User: What is the target, and where does the binder sit?

Reply: The target is the acyl-coenzyme A thioesterase THEM4 from Actinomycetes. A three-helix minibinder lies across a site built from strands, loops and short helical stretches. All structures and effects on binding described here are computed, not measured.

User: Here is the target: MSGYLVDDATPDEIEAERATYAPLAEATRLLADLSIRTRVPPADAALAREHLDAAIALLGKDVDDESYGVRHSRAGITRAWGNAVVGIRNPVAPPLAIVHHDDRVSAEFELSAAYEGPPSLVHGGVSALILDQLLGEAAAAAGKPGMTGTLTVRYRRATPLGALRGEARVDRVDGIKTYAVGHIADAEGVCVEAEGVFILPRWARSEQAAPTKFE

And the starting binder: MRRLVRDLLELMEEARRDPEDPDLESRAADLVERYLNGDDKKARDEAGFLYFVFLSRLNRLRRQARRRR

Structure prediction before any mutation:
């Protein structure tokens, strides 16, 4: 398990970063949808392209060499802002804002034309991507963060583009394996179901030193 | 690394008694700090992940405690 970082970012610094870069990602998401569906004349499309070229040049002046990763502040604030599902700085993400409940996690989100697979429907691979993240979030919320070992996805019916809801929970834990289940639903009910196994590395359990109650 | 896991487990026992103690996160960060600043990439990655495990469990404890109040 690599790529987890701890830094000294204060809550104020974290909020300043969000305020600066999250709106940029949101505008880029809207742009992606508009690029697919726009019907502006060629002259307006060309002008829009010039603005995009200028934006790319500006943003490219100073970039990190590494991916964003998962950043934890010393105050315990976690940011996975480059993540493809929950990342608020990632225009590829919807994004999902994870809501924690006592026994599960959930998210309400919207999938635009940028996520189309079959006509007017969510690409099945997009559903799998979202469910992988959502089930992993449930495992982490249960105190058992880990890497995906397996993911099984059942496509119960077509998932329309638009407003959707995801939900996931831990079904059981067996040693280093956490079994999570979840689904994506629209207003009419469940569209896609998943089951996953998430692996907590053995070295994270301290079994060699003493019996652990690490929950 | 074994010592780090032990120290984090002891801190988790303190968290069980007082889950809303505002210093728990920074105390866990202090425990991992030596490994995060070292030259061994594997040790840095493992320590970072252990901090994530601690935070995950602390957040679960806090949700449980808030439910009881």
């Amino acid at each position: 398990m690599s790529g987890y970082l701890v830094d000294d970012a204060t809550p104020d610094e974290i909020e300043a970063e969000r305020a600066t870069y999250a709106p940029l990602a949101e505008a880029t998401r809207l742009l992606a949808d508009l690029s697919i569906r726009t019907r502006v004349p060629p002259a307006d499309a060309a002008l829009a392209r010039e603005h995009l070229d200028a934006a790319i040049a500006l943003l490219g002046k100073d970039v990190d060499d590494e991916s964003y990763g998962v950043r934890h502040s010393r105050a315990g604030i976690t940011r996975a802002w480059g993540n493809a599902v929950v990342g608020i700085r990632n225009p590829v993400a919807p994004p999902l804002a994870i809501v924690h409940h006592d026994d599960r996690v959930s998210a309400e989100f919207e999938l635009s034309a940028a996520y189309e697979g079959p006509p007017s429907l969510v690409h099945g691979g997009v559903s799998a991507l979202i469910l992988d993240q959502l089930l992993g979030e449930a495992a982490a919320a249960a105190g058992k963060p880990g890497m995906t070992g397996t993911l099984t996805v059942r496509y119960r019916r077509a998932t329309p583009l638009g407003a959707l809801r995801g939900e996931a929970r831990v079904d059981r834990v067996d040693g280093i394996k956490t079994y999570a289940v979840g689904h994506i639903a629209d207003a009419e009910g469940v569209c896609v179901e998943a089951e996953g196994v998430f692996i907590l590395p053995r070295w994270a359990r301290s079994e060699q030193a003493a019996p652990t109650k690490f929950e | 690394m074994r010592r780090l896991v032990r120290d984090l487990l002891e801190l988790m026992e303190e968290a069980r008694r007082d889950p809303e103690d505002p210093d728990l996160e920074s105390r866990a960060a202090d425990l991992v700090e030596r490994y995060l600043n070292g030259d061994d990439k594997k040790a840095r990655d493992e320590a970072g992940f252990l901090y994530f495990v601690f935070l995950s469990r602390l957040n679960r404890l806090r949700r449980q405690a808030r439910r009881r109040r």

The first mutant has aspartate in place of Leu9 and glutamate in place of Ser26. How does it fare?

Reply: Leu9, in helix 1, rests against target Phe214, and Ser26, in helix 2, shares a backbone hydrogen bond with target Arg74. The mutant is superior by the score, so both changes are kept. Asp9 grazes target Ser206 and Glu26 preserves the backbone bond, which hardly explains the gain.

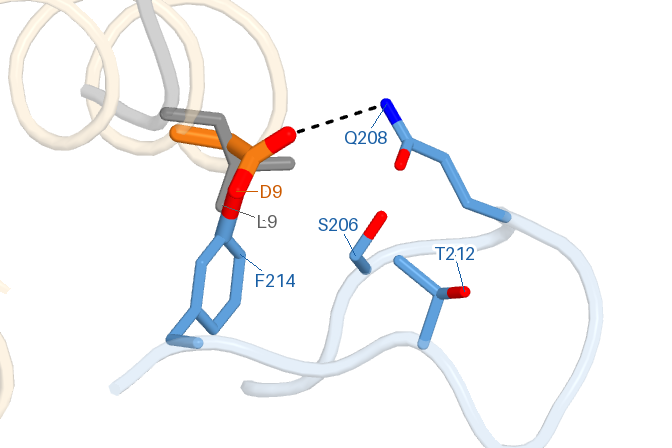
Aspartate in place of Leu9 near target Ser206 and Phe214, with the old side chain gray, the new orange and the target blue. Dashes in these pictures mark polar contacts in a single prediction; some don't hold up in repeat predictions, and the text doesn't count them.

User: What about methionine in place of Val32 and glutamate in place of Phe52?

Reply: Val32 brushes target Val6, while Phe52, in helix 3, nestles among target Tyr4, His72 and Pro145. This is far inferior by the score to the best design so far, with no reliable placement. Burying a charge at position 52 may be costly, but neither change is isolated.

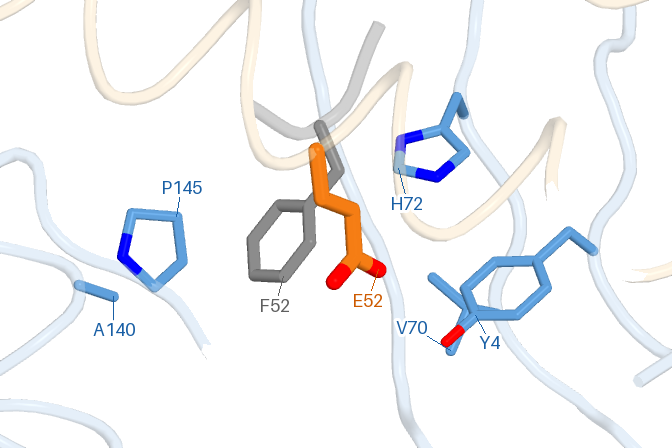
Glutamate in place of Phe52, near target Tyr4, His72 and Pro145.

User: And tyrosine in place of Phe49, with alanine in place of Arg63?

Reply: Phe49 sits among target Met1, Tyr4, Leu200, Pro201, Trp203 and Ala204. Arg63 touches target His100 and hydrogen-bonds to the backbone of target Ala141. By the score, the pair is far inferior. Its position is uncertain, so either change could be responsible.

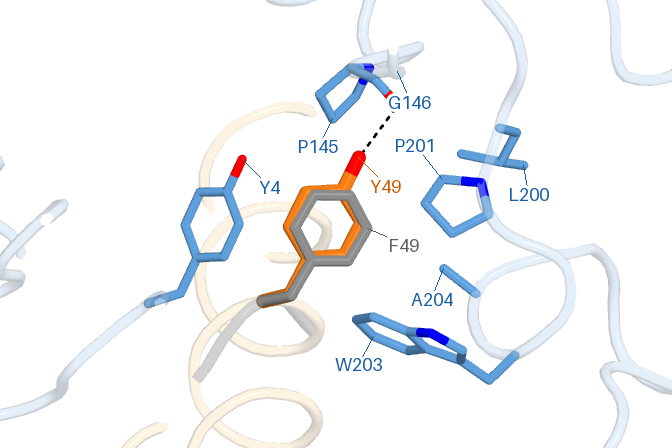
Tyrosine in place of Phe49, near target Tyr4, Leu200 and Trp203.

User: Lysine in place of Arg16, proline in place of Glu33, glutamine in place of Phe49 and tyrosine in place of Arg57?

Reply: Arg16 skims target Glu215, Glu33 forms a salt bridge with target Arg74, Phe49 fills its hydrophobic patch, and Arg57 meets target Gly143. The result is far inferior by the score, without a dependable pose. Proline may disrupt helix 2, and glutamine may fill the patch poorly.

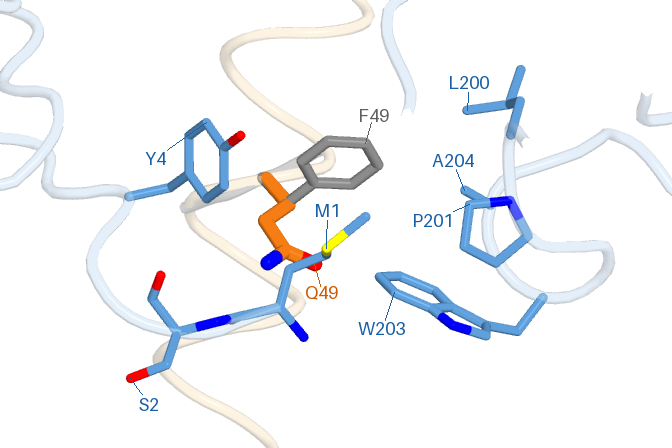
Glutamine in place of Phe49, laid onto the earlier pose near target Tyr4 and Trp203.

User: What does tryptophan in place of Asp30 do, alongside phenylalanine in place of Leu36?

Reply: Asp30 pairs with target Arg74, and Leu36 leans on target Val6. The score is about level, and neither change is kept. Neither ring finds a steady partner, suggesting that the two original contacts are dispensable.

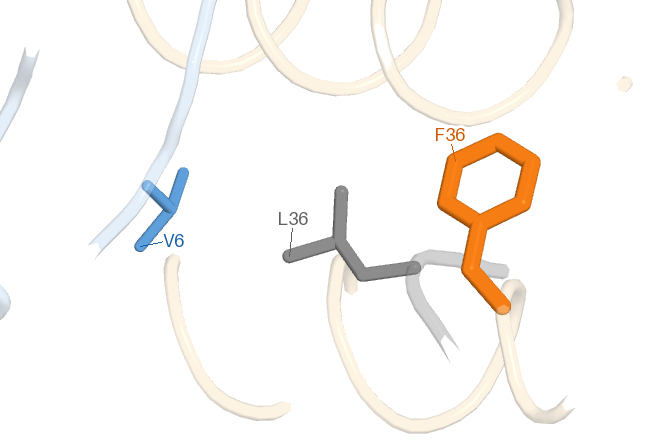
Phenylalanine in place of Leu36, near target Val6.

User: Leucine in place of Asp9, phenylalanine in place of Tyr51, leucine in place of Phe52 and valine in place of Arg63?

Reply: Tyr51 touches target Val6 and His72 and hydrogen-bonds to the backbone of target Ser73 and Arg74. Asp9, Phe52 and Arg63 have the contacts already described. This mutant is far inferior by the score and cannot be placed confidently. Disturbing two neighbouring aromatics may contribute, though the four effects are inseparable.

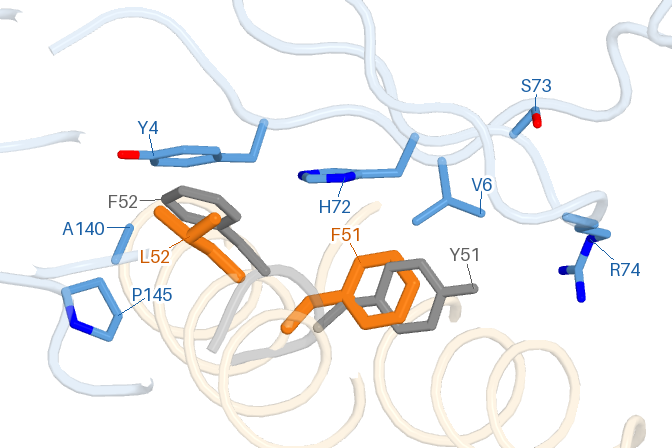
Phenylalanine in place of Tyr51 and leucine in place of Phe52, near target Tyr4, Val6 and His72.

User: How about asparagine in place of Glu46?

Reply: Glu46, in helix 3, lies against target Trp203. The change is superior by the score and carries forward. Asn46 retains that contact and hydrogen-bonds to the backbone of target Met1. A short, neutral amide probably suits this spot better than a carboxylate.

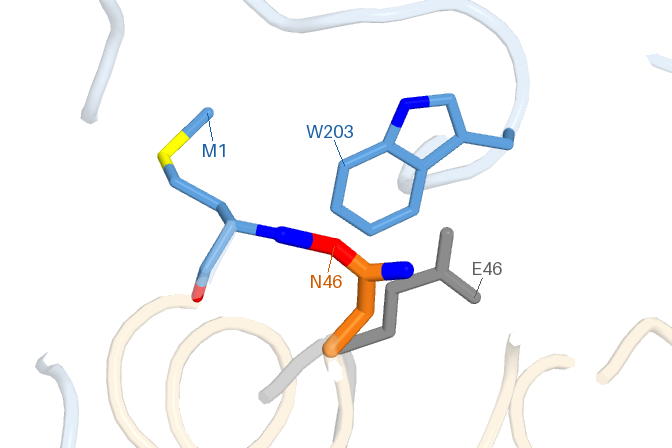
Asparagine in place of Glu46, near target Met1 and Trp203.

User: Proline in place of Glu25, serine in place of Asp45, tyrosine in place of Phe49 and alanine in place of Arg60?

Reply: Glu25 touches target Ala75 and Gly76, Asp45 grazes target Met1 and Ser2, and Phe49 occupies its patch. Arg60 contacts target Ala142 and pairs with target Asp103. Together the changes are superior by the score, and all are kept.

Ser45 hydrogen-bonds to the backbone of target Met1, Gly3 and Tyr4, plausibly because its small hydroxyl can approach closely, although the credit cannot be assigned. Pro25 still meets target Ala75, and Ala60 target Ala142. Tyr49 holds the patch, hinting that the earlier tyrosine mutant suffered from losing Arg63.

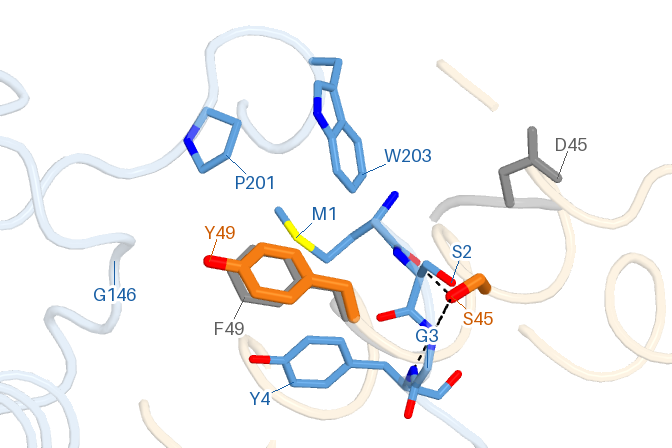
Tyrosine in place of Phe49 and serine in place of Asp45, near target Met1, Gly3, Tyr4 and Trp203.

User: What of alanine in place of Arg6 and tryptophan in place of Glu26?

Reply: Arg6 just reaches target Ser206, and Glu26 makes the backbone bond to target Arg74. The mutant is inferior by the score. Trp26 keeps that bond and lies against target Arg74 and Ala75, but binder Val5 and Leu36 lose contacts, perhaps outweighing the added packing.

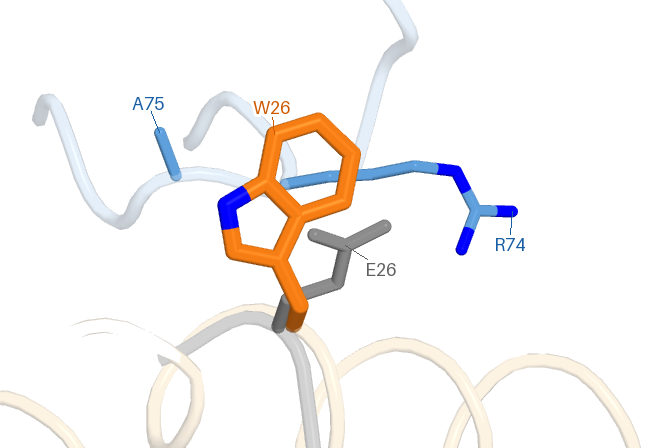
Tryptophan in place of Glu26, near target Arg74 and Ala75.

User: And glutamine in place of both Leu36 and Phe52?

Reply: Leu36 contacts target Val6, and Phe52 target Tyr4, His72 and Pro145. Superior by the score, this becomes the best design so far. Gln36 only skims the target, while Gln52 stays against target Tyr4 and His72 and hydrogen-bonds to the histidine. That bond may help, without the charge glutamate would bring.

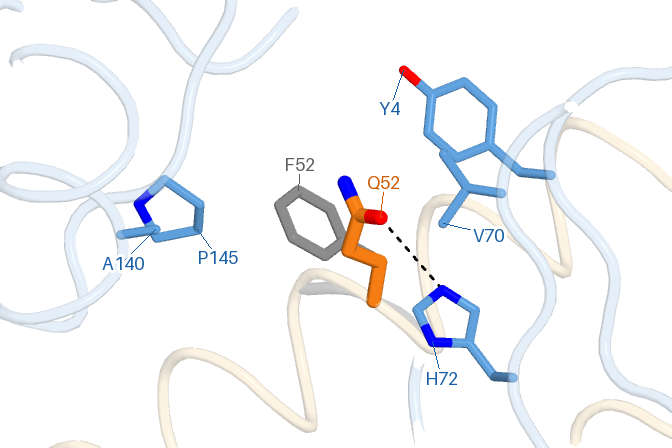
Glutamine in place of Phe52, near target Tyr4, His72 and Pro145.

User: Leucine in place of Tyr49 and threonine in place of Leu55?

Reply: Tyr49 now touches target Tyr4, Met147, Leu200, Pro201 and Trp203, and Leu55 covers target His72 and Gly76. The pair proves far inferior by the score, with no trustworthy pose. Smaller side chains may leave both surfaces underfilled, and threonine is a poorer helix former.

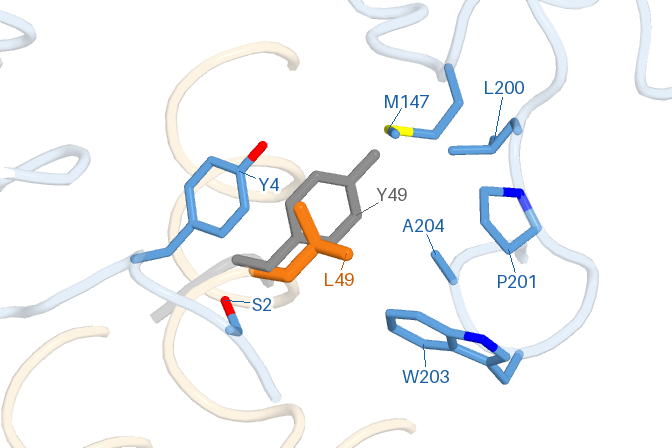
Leucine in place of Tyr49, near target Tyr4, Met147 and Trp203.

User: What happens with phenylalanine in place of Tyr51 and alanine in place of Ser56?

Reply: Tyr51 bonds to the backbone of target Ser73 and Arg74, and Ser56 sits against target Ala140 and Pro145. The score is essentially unchanged, and neither change is adopted. Both residues keep their packing, though Phe51 loses the hydrogen bonds, so the hydroxyls seem expendable in this combination.

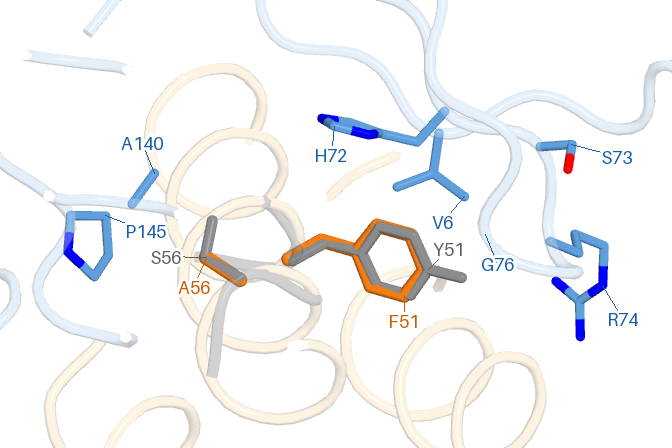
Phenylalanine in place of Tyr51 and alanine in place of Ser56, near target His72, Ala140 and Pro145.

User: And aspartate in place of Glu33, with phenylalanine in place of Tyr51?

Reply: Both original residues engage target Arg74, through its side chain and backbone respectively. This combination is inferior by the score. Asp33 keeps the salt bridge, but Phe51 loses the backbone bonds, and binder Lys41 loses its salt bridge to target Glu66. Altering two contacts with one arginine may be harder to absorb than altering one.

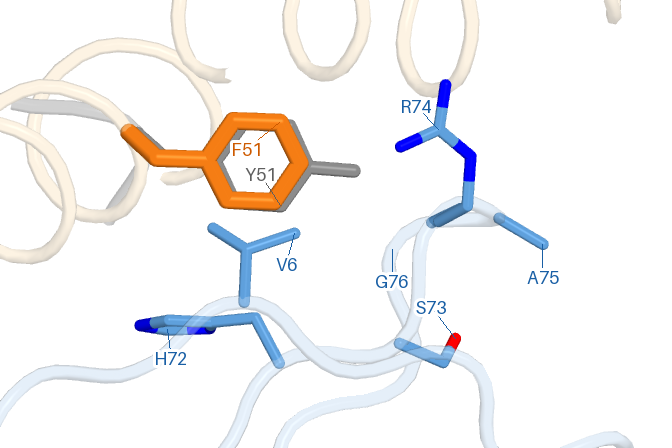
Phenylalanine in place of Tyr51, near target Val6, His72, Ser73 and Arg74.

User: Aspartate in place of Glu33, with alanine in place of Ser56?

Reply: Glu33 pairs with target Arg74, and Ser56 meets target Ala140 and Pro145. The mutant is comparable by the score and is not kept. Those contacts all persist, suggesting that the shorter acid suffices while Tyr51 remains.

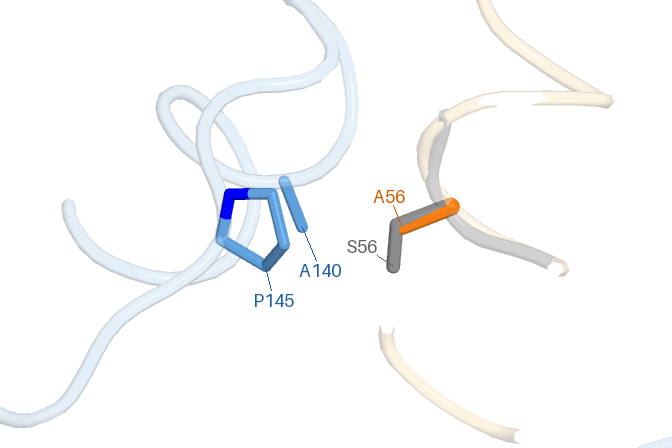
Alanine in place of Ser56, near target Ala140 and Pro145.

User: Glutamine in place of Glu33 and tyrosine in place of Gln52?

Reply: Glu33 has its salt bridge, and Gln52 its hydrogen bond to target His72. The score is about even, so the best design so far stands. Gln33 hydrogen-bonds to target Asp8, Arg74 and the Val6 backbone. Tyr52 gives up the histidine bond but reaches target Pro145. Gains and losses may cancel.

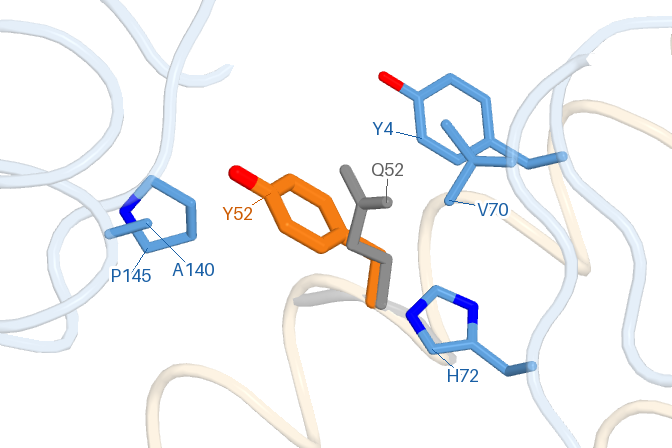
Tyrosine in place of Gln52, near target Tyr4, His72 and Pro145.

User: Which design is best overall?

Reply: It carries Asp9, Pro25, Glu26, Gln36, Ser45, Asn46, Tyr49, Gln52 and Ala60. It is far superior to the start by the score, with a confidently predicted interface.

Its sequence is: MRRLVRDLDELMEEARRDPEDPDLPERAADLVERYQNGDDKKARSNAGYLYQVFLSRLNALRRQARRRR

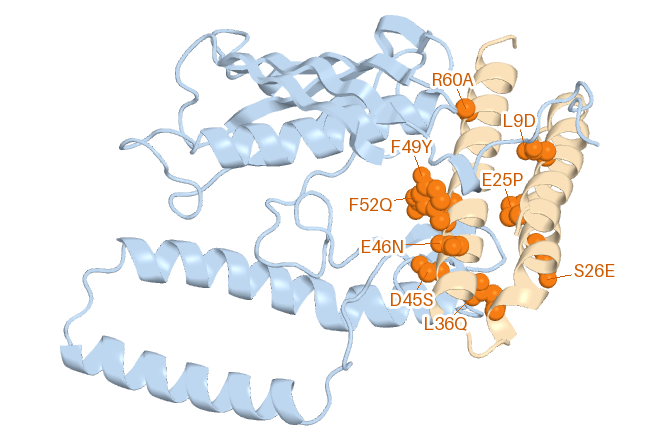
The final complex, with the target pale blue, the binder pale orange and side chains differing from the start as orange spheres.

User: What does this target want from a binder?

Reply: The predictions favor an interface carried by helix 3. An aromatic at binder position 49 lies among target Tyr4, Leu200 and Trp203, while a ring at 51, glutamine or an aromatic at 52, and leucine at 55 surround target His72. Small, neutral polar residues suit 45 and 46, beside the target's N-terminus, and serine or alanine fits 56. Binder Arg63 reaches the backbone of target Ala141, and acids on helix 2 meet target Arg74.

The predictions argue against nonaromatic residues at 49, glutamate at 52, threonine at 55, proline at 33, tryptophan at 26 and removing Arg63, although each warning comes from mutants with more than one change.